# Side-chain choices for a minibinder against Arabidopsis ABCG3

A loop tyrosine, flanked by a cysteine and a methionine, marks one end of this site on ABC transporter G family member 3 (ABCG3) from Arabidopsis thaliana. The site also takes in a second loop and a helical stretch. Variants of a 91-residue helical minibinder were each compared with the best design so far, the incumbent. All structures and outcomes here were predicted by a structural model, so they are plausible but have not been measured.

Target sequence: IAWKDLTVTMKGKRKYSDKVVKSSNGYAFPGTMTVIMGPAKSGKSTLLRALAGRLPPSAKMYGEVFVNGSKSHMPYGSYGFVERETQLIGSLTVREFLYYSALLQLPGFLFQKRSVVEDAIQAMSLSDYANKLIGGHCYMKGLRSGERRRVSIARELVMRPHILFIDEPLYHLDSVSALLMMVTLKKLASMGCTLVFTIYQSSTEVFGLFDRICLLSNGNTLFFGETLACLQHFSNAGFPCPI

Starting binder: SPEEALEDLEELARKIIRLTRELFRAVLLAKQGDPEEALRKIEDLERKIEELEDEIGKYSPLAAKYLREQVEKLREWIEYIRKLIEELLRE

Structure prediction before any mutation:
């Protein structure tokens, strides 16, 4: 996937539209991890949604998004989008949640084979948790935040997407859980899934796992390139590395 | 008694689990070719939810906050699934 001169405006409280993303350019190669980094209100979630075709009705996109060199929106079922916070059903086991989520997400009345659910469990390292309740409250113990986040991603994998967009995969994770998440996502990408996701900040170990970085601030793309080139760019400019 | 209140709240949480599973069994039933029976099960579930809400209402808002949130989520799921099953019946 590639984007060129991508601008997104949003209706504000005033008459005038606010530019949330300003003339952004970038690309993600198949089977790689491309990360959109930036502080709050930098436009990273808006850029992610624009690439996925998930902008709200109040937003307008200008510029072009290309998938495999073609100027078109991605076909239904070819991509997944994982929200920052996904509503899990604590009353179900991991396997049940993934099965019923797949059943509800299918277009029309198409029934998917259960092997897709088992593949998603394996891909997100959830085999030991498959028959455990998701839980998540004081009356029912369940999964910890890292496992819950991996379930959120596994939910989208049951559609076997070629591209997976993830809004803040490390949200509310401790450093150990965050590292496990990134290692898991790196492995998923190496198996052929293209990953594009947003991150507020990362540790040095996590940063080293990214293939490409799109750094945003106030809607502007300050840098786009390979991880090593990003470190050189800030060093040459005399600014502290964001690591 | 505080101990009896906690045990009652835990039993209400288990009821939410059972009702959630009944809901998704109704989805499976509809997809297996009996959407009319699935809709009847949804209607029964709605009545059970009302009874559950009345039981939860006996506790202070603070003590029962999580259970109320879970029931609200379950109601949203029920409404979505009921509309899905009704679309099946039109065909």
């Amino acid at each position: 996937i590639a984007w060129k001169d991508l601008t997104v405006t949003m209706k504000g409280k005033r008459k005038y539209s606010d530019k949330v993303v300003k003339s952004s350019n970038g690309y993600a190669f198949p089977g790689t991890m491309t990360v959109i980094m930036g502080p709050a209100k930098s436009g990273k979630s808006t850029l992610l949604r624009a690439l996925a075709g998930r902008l709200p009705p109040s937003a307008k996109m200008y510029g072009e998004v290309f998938v495999n060199g073609s100027k078109s929106h991605m076909p239904y079922g070819s991509y997944g989008f994982v929200e920052r916070e996904t509503q899990l059903i604590g009353s179900l086991t991991v396997r049940e949640f993934l099965y019923y989520s797949a059943l509800l997400q299918l277009p029309g009345f198409l029934f998917q084979k259960r092997s897709v659910v088992e593949d998603a469990i394996q891909a997100m390292s959830l085999s030991d948790y498959a028959n455990k309740l998701i839980g998540g409250h004081c009356y029912m113990k369940g999964l910890r935040s890292g496992e819950r986040r991996r379930v959120s991603i596994a939910r989208e994998l049951v559609m076997r997407p070629h591209i997976l967009f993830i809004d803040e995969p490390l949200y509310h994770l401790d450093s150990v859980s965050a590292l496990l998440m990134m290692v898991t996502l790196k492995k998923l990408a190496s198996m052929g899934c293209t990953l594009v996701f947003t991150i507020y900040q990362s540790s040095t170990e996590v940063f080293g796992l990214f293939d490409r970085i799109c750094l945003l601030s106030n809607g502007n793309t300050l840098f786009f390139g390979e991880t090593l080139a990003c470190l050189q760019h800030f060093s040459n400019a005399g600014f502290p590395c964001p690591i | 008694s505080p101990e009896e209140a906690l045990e009652d709240l835990e039993e209400l949480a288990r009821k939410i689990i059972r009702l959630t599973r009944e809901l998704f069994r109704a989805v499976l039933l509809a997809k297996q070719g009996d959407p009319e029976e699935a809709l009847r099960k949804i209607e029964d579930l709605e009545r059970k939810i009302e009874e559950l809400e009345d039981e939860i209402g006996k506790y202070s808002p603070l003590a029962a906050k999580y259970l109320r949130e879970q029931v609200e989520k379950l109601r949203e799921w029920i409404e979505y699934i009921r509309k899905l099953i009704e679309e099946l019946l039109r065909e």

## The target's H137–M140 loop

Q70M changed a glutamine on binder helix 3, whose contacts were unknown because the starting design could not be placed reliably on the target. Predicted binding was essentially unchanged. The methionine variant also lacked a dependable placement, and the start remained the incumbent.

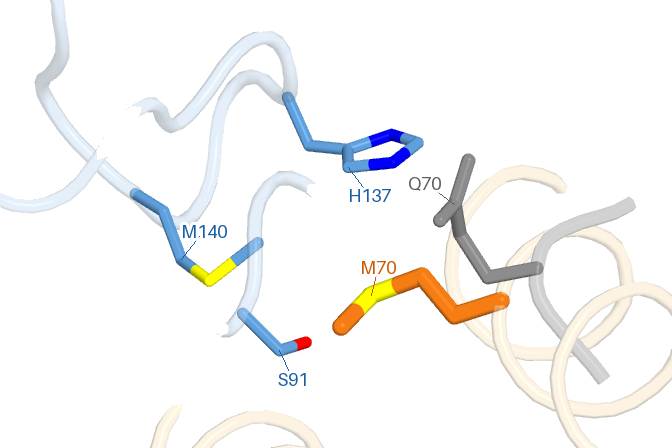
Binder Q70M near target S91, H137 and M140, with the old side chain gray, the new one orange and target residues blue. Here and below, any dashes link polar atoms that lie close in one sampled model; only those that persist from model to model count as bonds in the text.

Q70K put a positive charge at the same position. The modelled interaction stayed about level. There was still no trustworthy complex to interpret, and glutamine was retained.

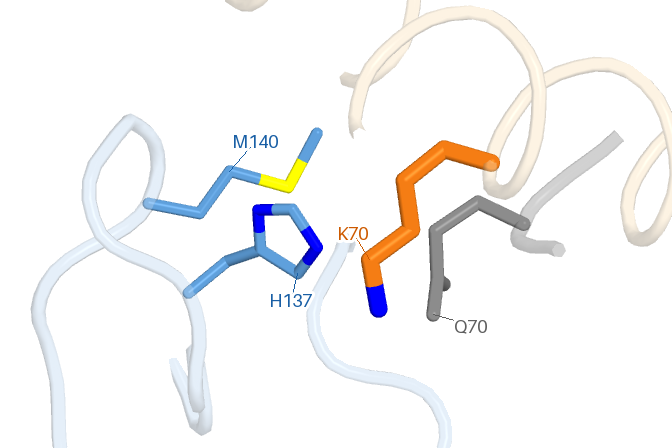
Binder Q70K with target H137 and M140.

L6M exchanged a leucine on binder helix 1, its contacts likewise unknown, for a more flexible methionine. It made little difference in silico. Placement remained uncertain, and the mutation was dropped.

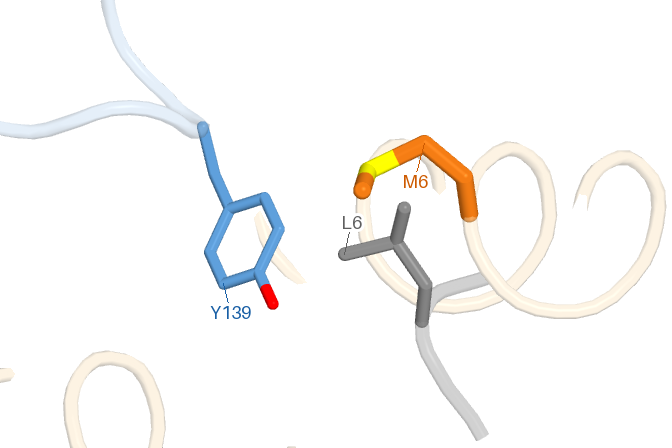
Binder L6M with target Y139.

Q70E replaced the helix 3 glutamine with an acid of nearly the same shape. This was predicted to boost binding greatly, and it became the incumbent. The binder now adopted a defined position, with E70 against target H137 and M140. Since glutamine, methionine and lysine had not achieved that, a negative charge near the histidine probably mattered.

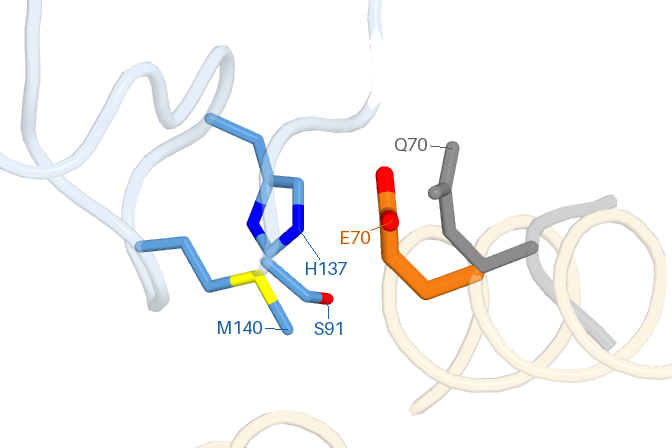
Binder Q70E with target S91, H137 and M140.

## The target's helical stretch

V27I enlarged a valine on binder helix 1 that rested against target L103. Predicted binding was weaker, so valine stayed. The isoleucine met target L104 instead, and other contacts shifted: binder L28 gained target Y99 and Y100, while binder A13 and E70 lost target M140. Its shape may have nudged the whole binder out of register.

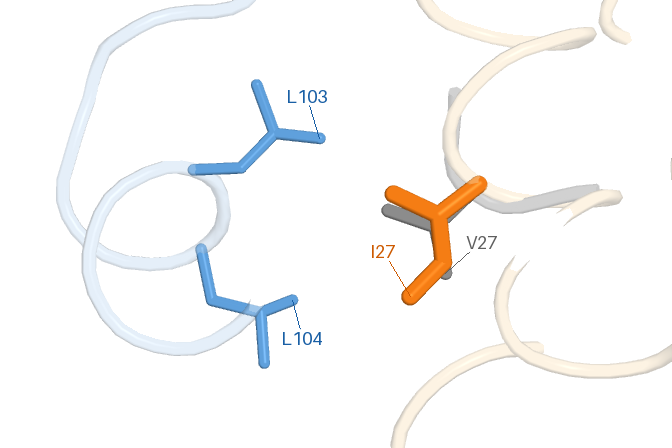
Binder V27I with target L103 and L104.

R25V replaced a helix 1 arginine that only grazed target Y100. The variant underperformed in silico and was set aside. Valine made no lasting target contact, and the backbone hydrogen bond between binder A63 and target Y139 disappeared. Local contacts did not explain this, although valine's lower helix propensity could have contributed.

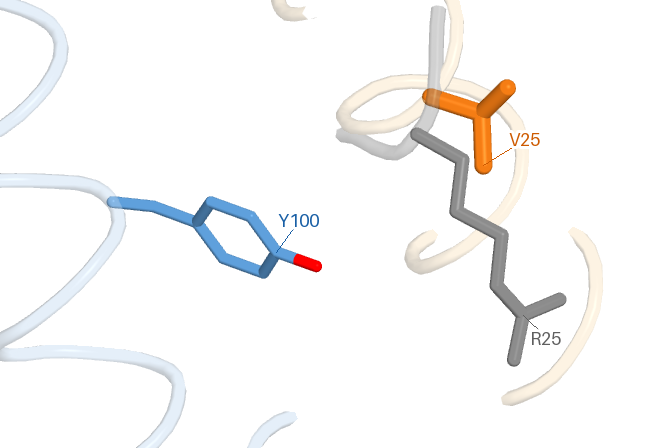
Binder R25V with target Y100.

R21A trimmed a helix 1 arginine that lay against target E96 and formed a salt bridge with it. The modelled interaction got much weaker, and arginine was kept. With alanine the binder could no longer be placed reliably, suggesting that the charge pair helped fix its position.

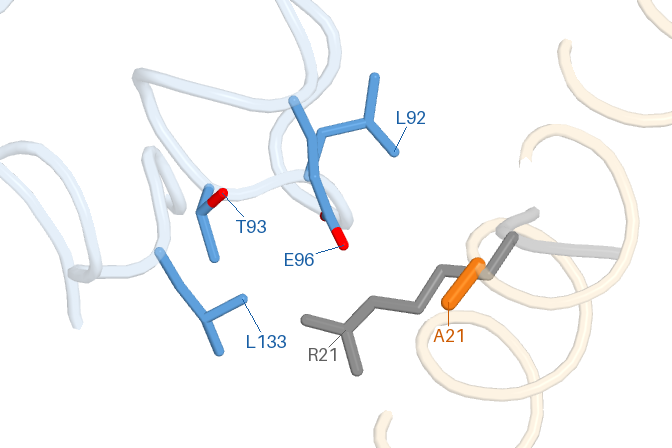
Binder R21A with target L92, T93, E96 and L133.

V27L put leucine in place of the binder valine touching target L103. Predicted binding was stronger, and V27L joined Q70E in the incumbent. Leucine reached both target L103 and L104, while binder I17 picked up target M140. Leucine branches farther from the backbone than valine or isoleucine, which probably let it span two residues where each of those touched only one.

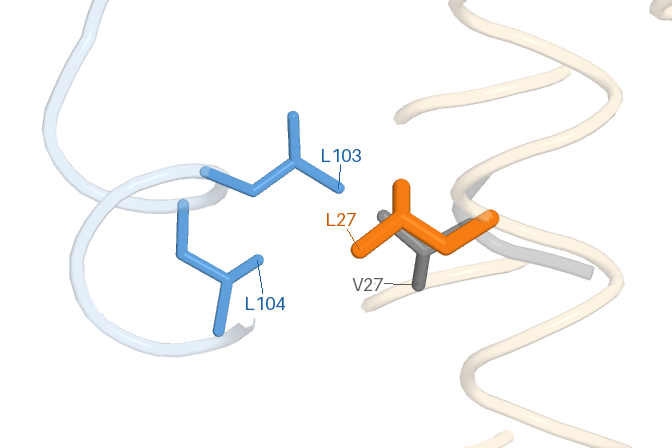
Binder V27L with target L103 and L104.

## Both target loops and neighbouring E96

E10R/E70V removed two binder acids: E10 on helix 1, which brushed target Y139, and E70, which sat against target H137 and M140. The pair was predicted to diminish binding sharply and was not retained. No dependable complex remained. Losing E70 would fit the earlier results at that position, but the two mutations were not tested separately.

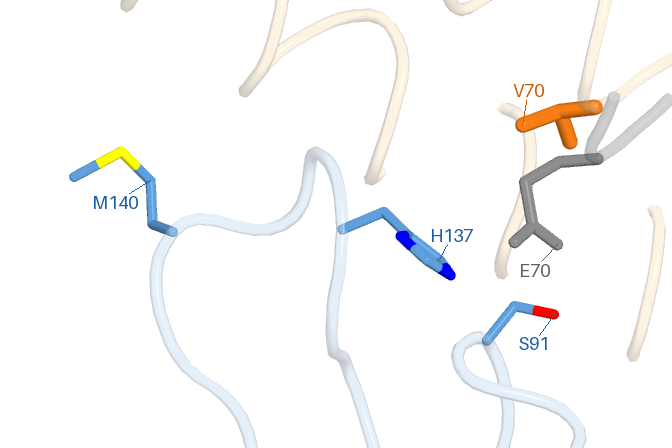
Binder E70V with target S91, H137 and M140.

E10M/I17Y changed that same lightly touching E10 along with binder I17, which nestled among target S91, L133 and M140. This variant was expected to be a weaker binder, so the incumbent stood. Binder M10 leaned on target Y139, and binder Y17 traded target L133 for a hydrogen bond to H137. However, binder A13 and I16 lost target M140, and binder T20 lost target L92. The bulky tyrosine may have lifted its neighbours away, though methionine could share the blame.

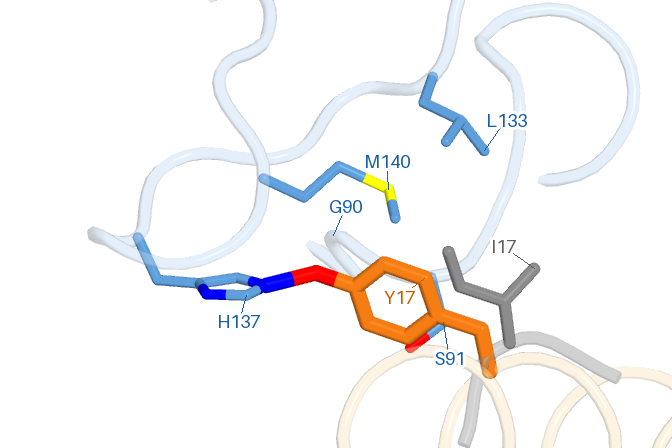
Binder I17Y with target S91, L133, H137 and M140.

E10Q/A63R neutralised the binder glutamate at the edge of target Y139 and lengthened a helix 3 alanine that made a backbone hydrogen bond with that tyrosine. It outperformed the incumbent in silico, and both mutations were carried forward. Contacts at the mutated positions were unchanged, but binder E70 gained a hydrogen bond to target H137. The shift in charge may have subtly adjusted the fit, and neither mutation could be credited alone.

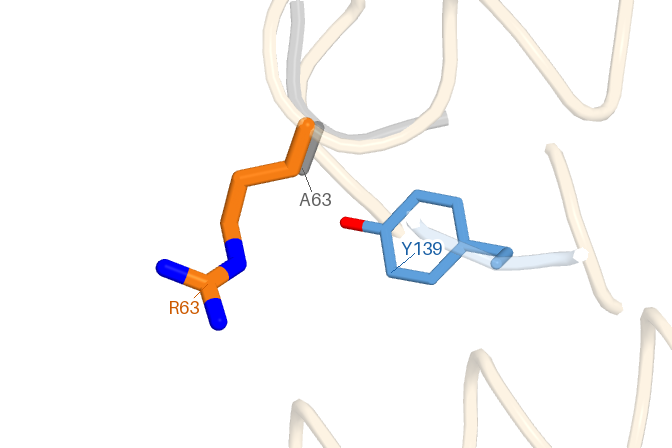
Binder A63R with target Y139.

T20V swapped a hydroxyl for a methyl on a helix 1 threonine touching target S91 and L92. Predicted binding was far weaker, and threonine stayed. Valine kept both contacts, yet binder I17 lost target L133, binder L28 lost target L103, and binder E70 lost its hydrogen bond to target H137. The hydroxyl may have suited the polar surroundings of the serine, though the local contacts did not account for so large a drop.

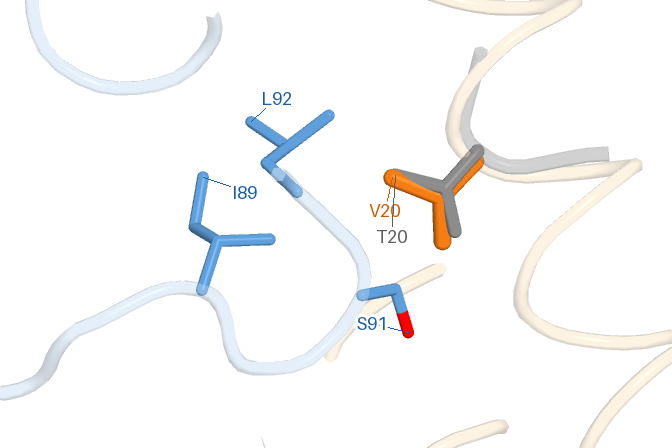
Binder T20V with target I89, S91 and L92.

Q10I put a branched hydrophobe where the binder glutamine skimmed target Y139. The modelled interaction got much weaker, leaving the incumbent in place. Isoleucine settled against the tyrosine, but binder A13 lost target Y139, binder I16 lost target M140, and binder K31 lost its hydrogen bond to the target L103 backbone. As in the methionine-containing variant, closer packing at position 10 seemed to come at the neighbours' expense.

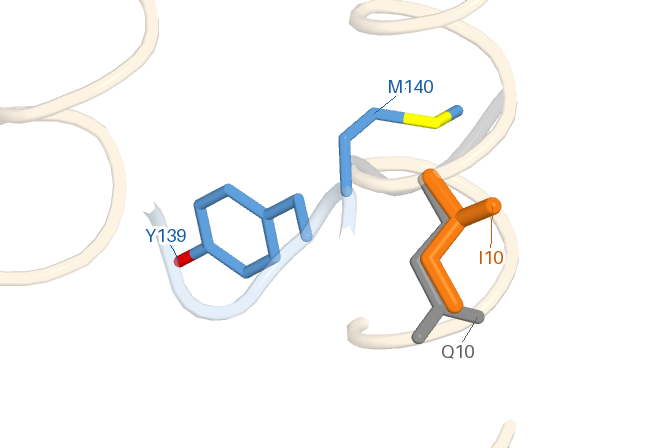
Binder Q10I with target Y139 and M140.

R21S substituted a small polar residue for the binder arginine paired with target E96. It was predicted to diminish binding and was not kept. Serine hardly reached the glutamate, and binder K31 lost its hydrogen bond to the target L103 backbone. A new hydrogen bond from binder T20 to target S91 apparently could not make up for the salt bridge.

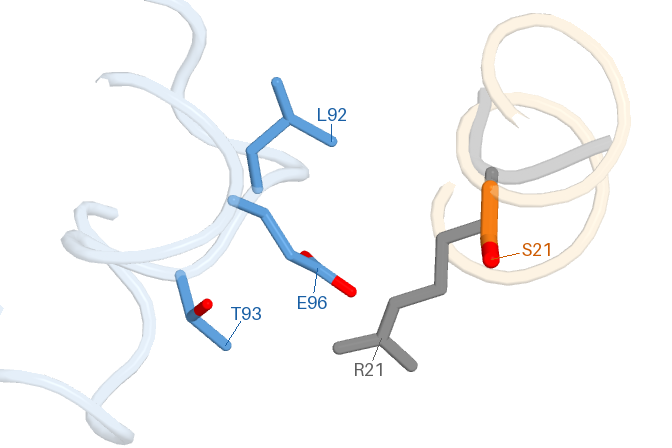
Binder R21S with target L92, T93 and E96.

## The whole interface

The best design overall was E10Q/V27L/A63R/Q70E. It was expected to be a far stronger binder than the start, with moderate confidence in its modelled interface.

Final binder: SPEEALEDLQELARKIIRLTRELFRALLLAKQGDPEEALRKIEDLERKIEELEDEIGKYSPLRAKYLREEVEKLREWIEYIRKLIEELLRE

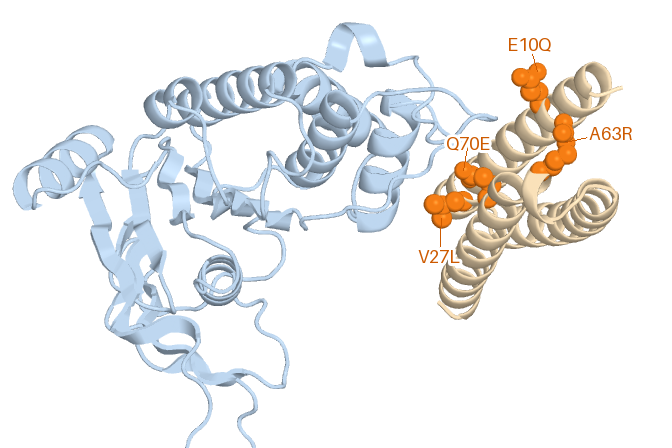
The final complex, with the target pale blue, the binder pale orange and side chains that differ from the start as orange spheres.

The predictions favored a largely hydrophobic binder face. Binder L6, L9, A13, I16, I17 and L67 covered target Y139 and M140, while binder F24, L27, L28 and W77 covered target I89, L92, Y100, L103 and L104. Most of these positions were not varied, but at binder position 27 leucine was preferred to valine and isoleucine.

Alongside that face, the predictions favored specific polar residues: binder E70 by target H137, binder R21 opposite target E96, and binder T20 beside target S91, with Q10 and R63 supported as a pair. They disfavored shortening binder R21, placing valine at 20 or 25, placing isoleucine at 10, and combining methionine at 10 with tyrosine at 17. Above all, they argued against gaining a local contact at the cost of packing and hydrogen bonds elsewhere along the interface.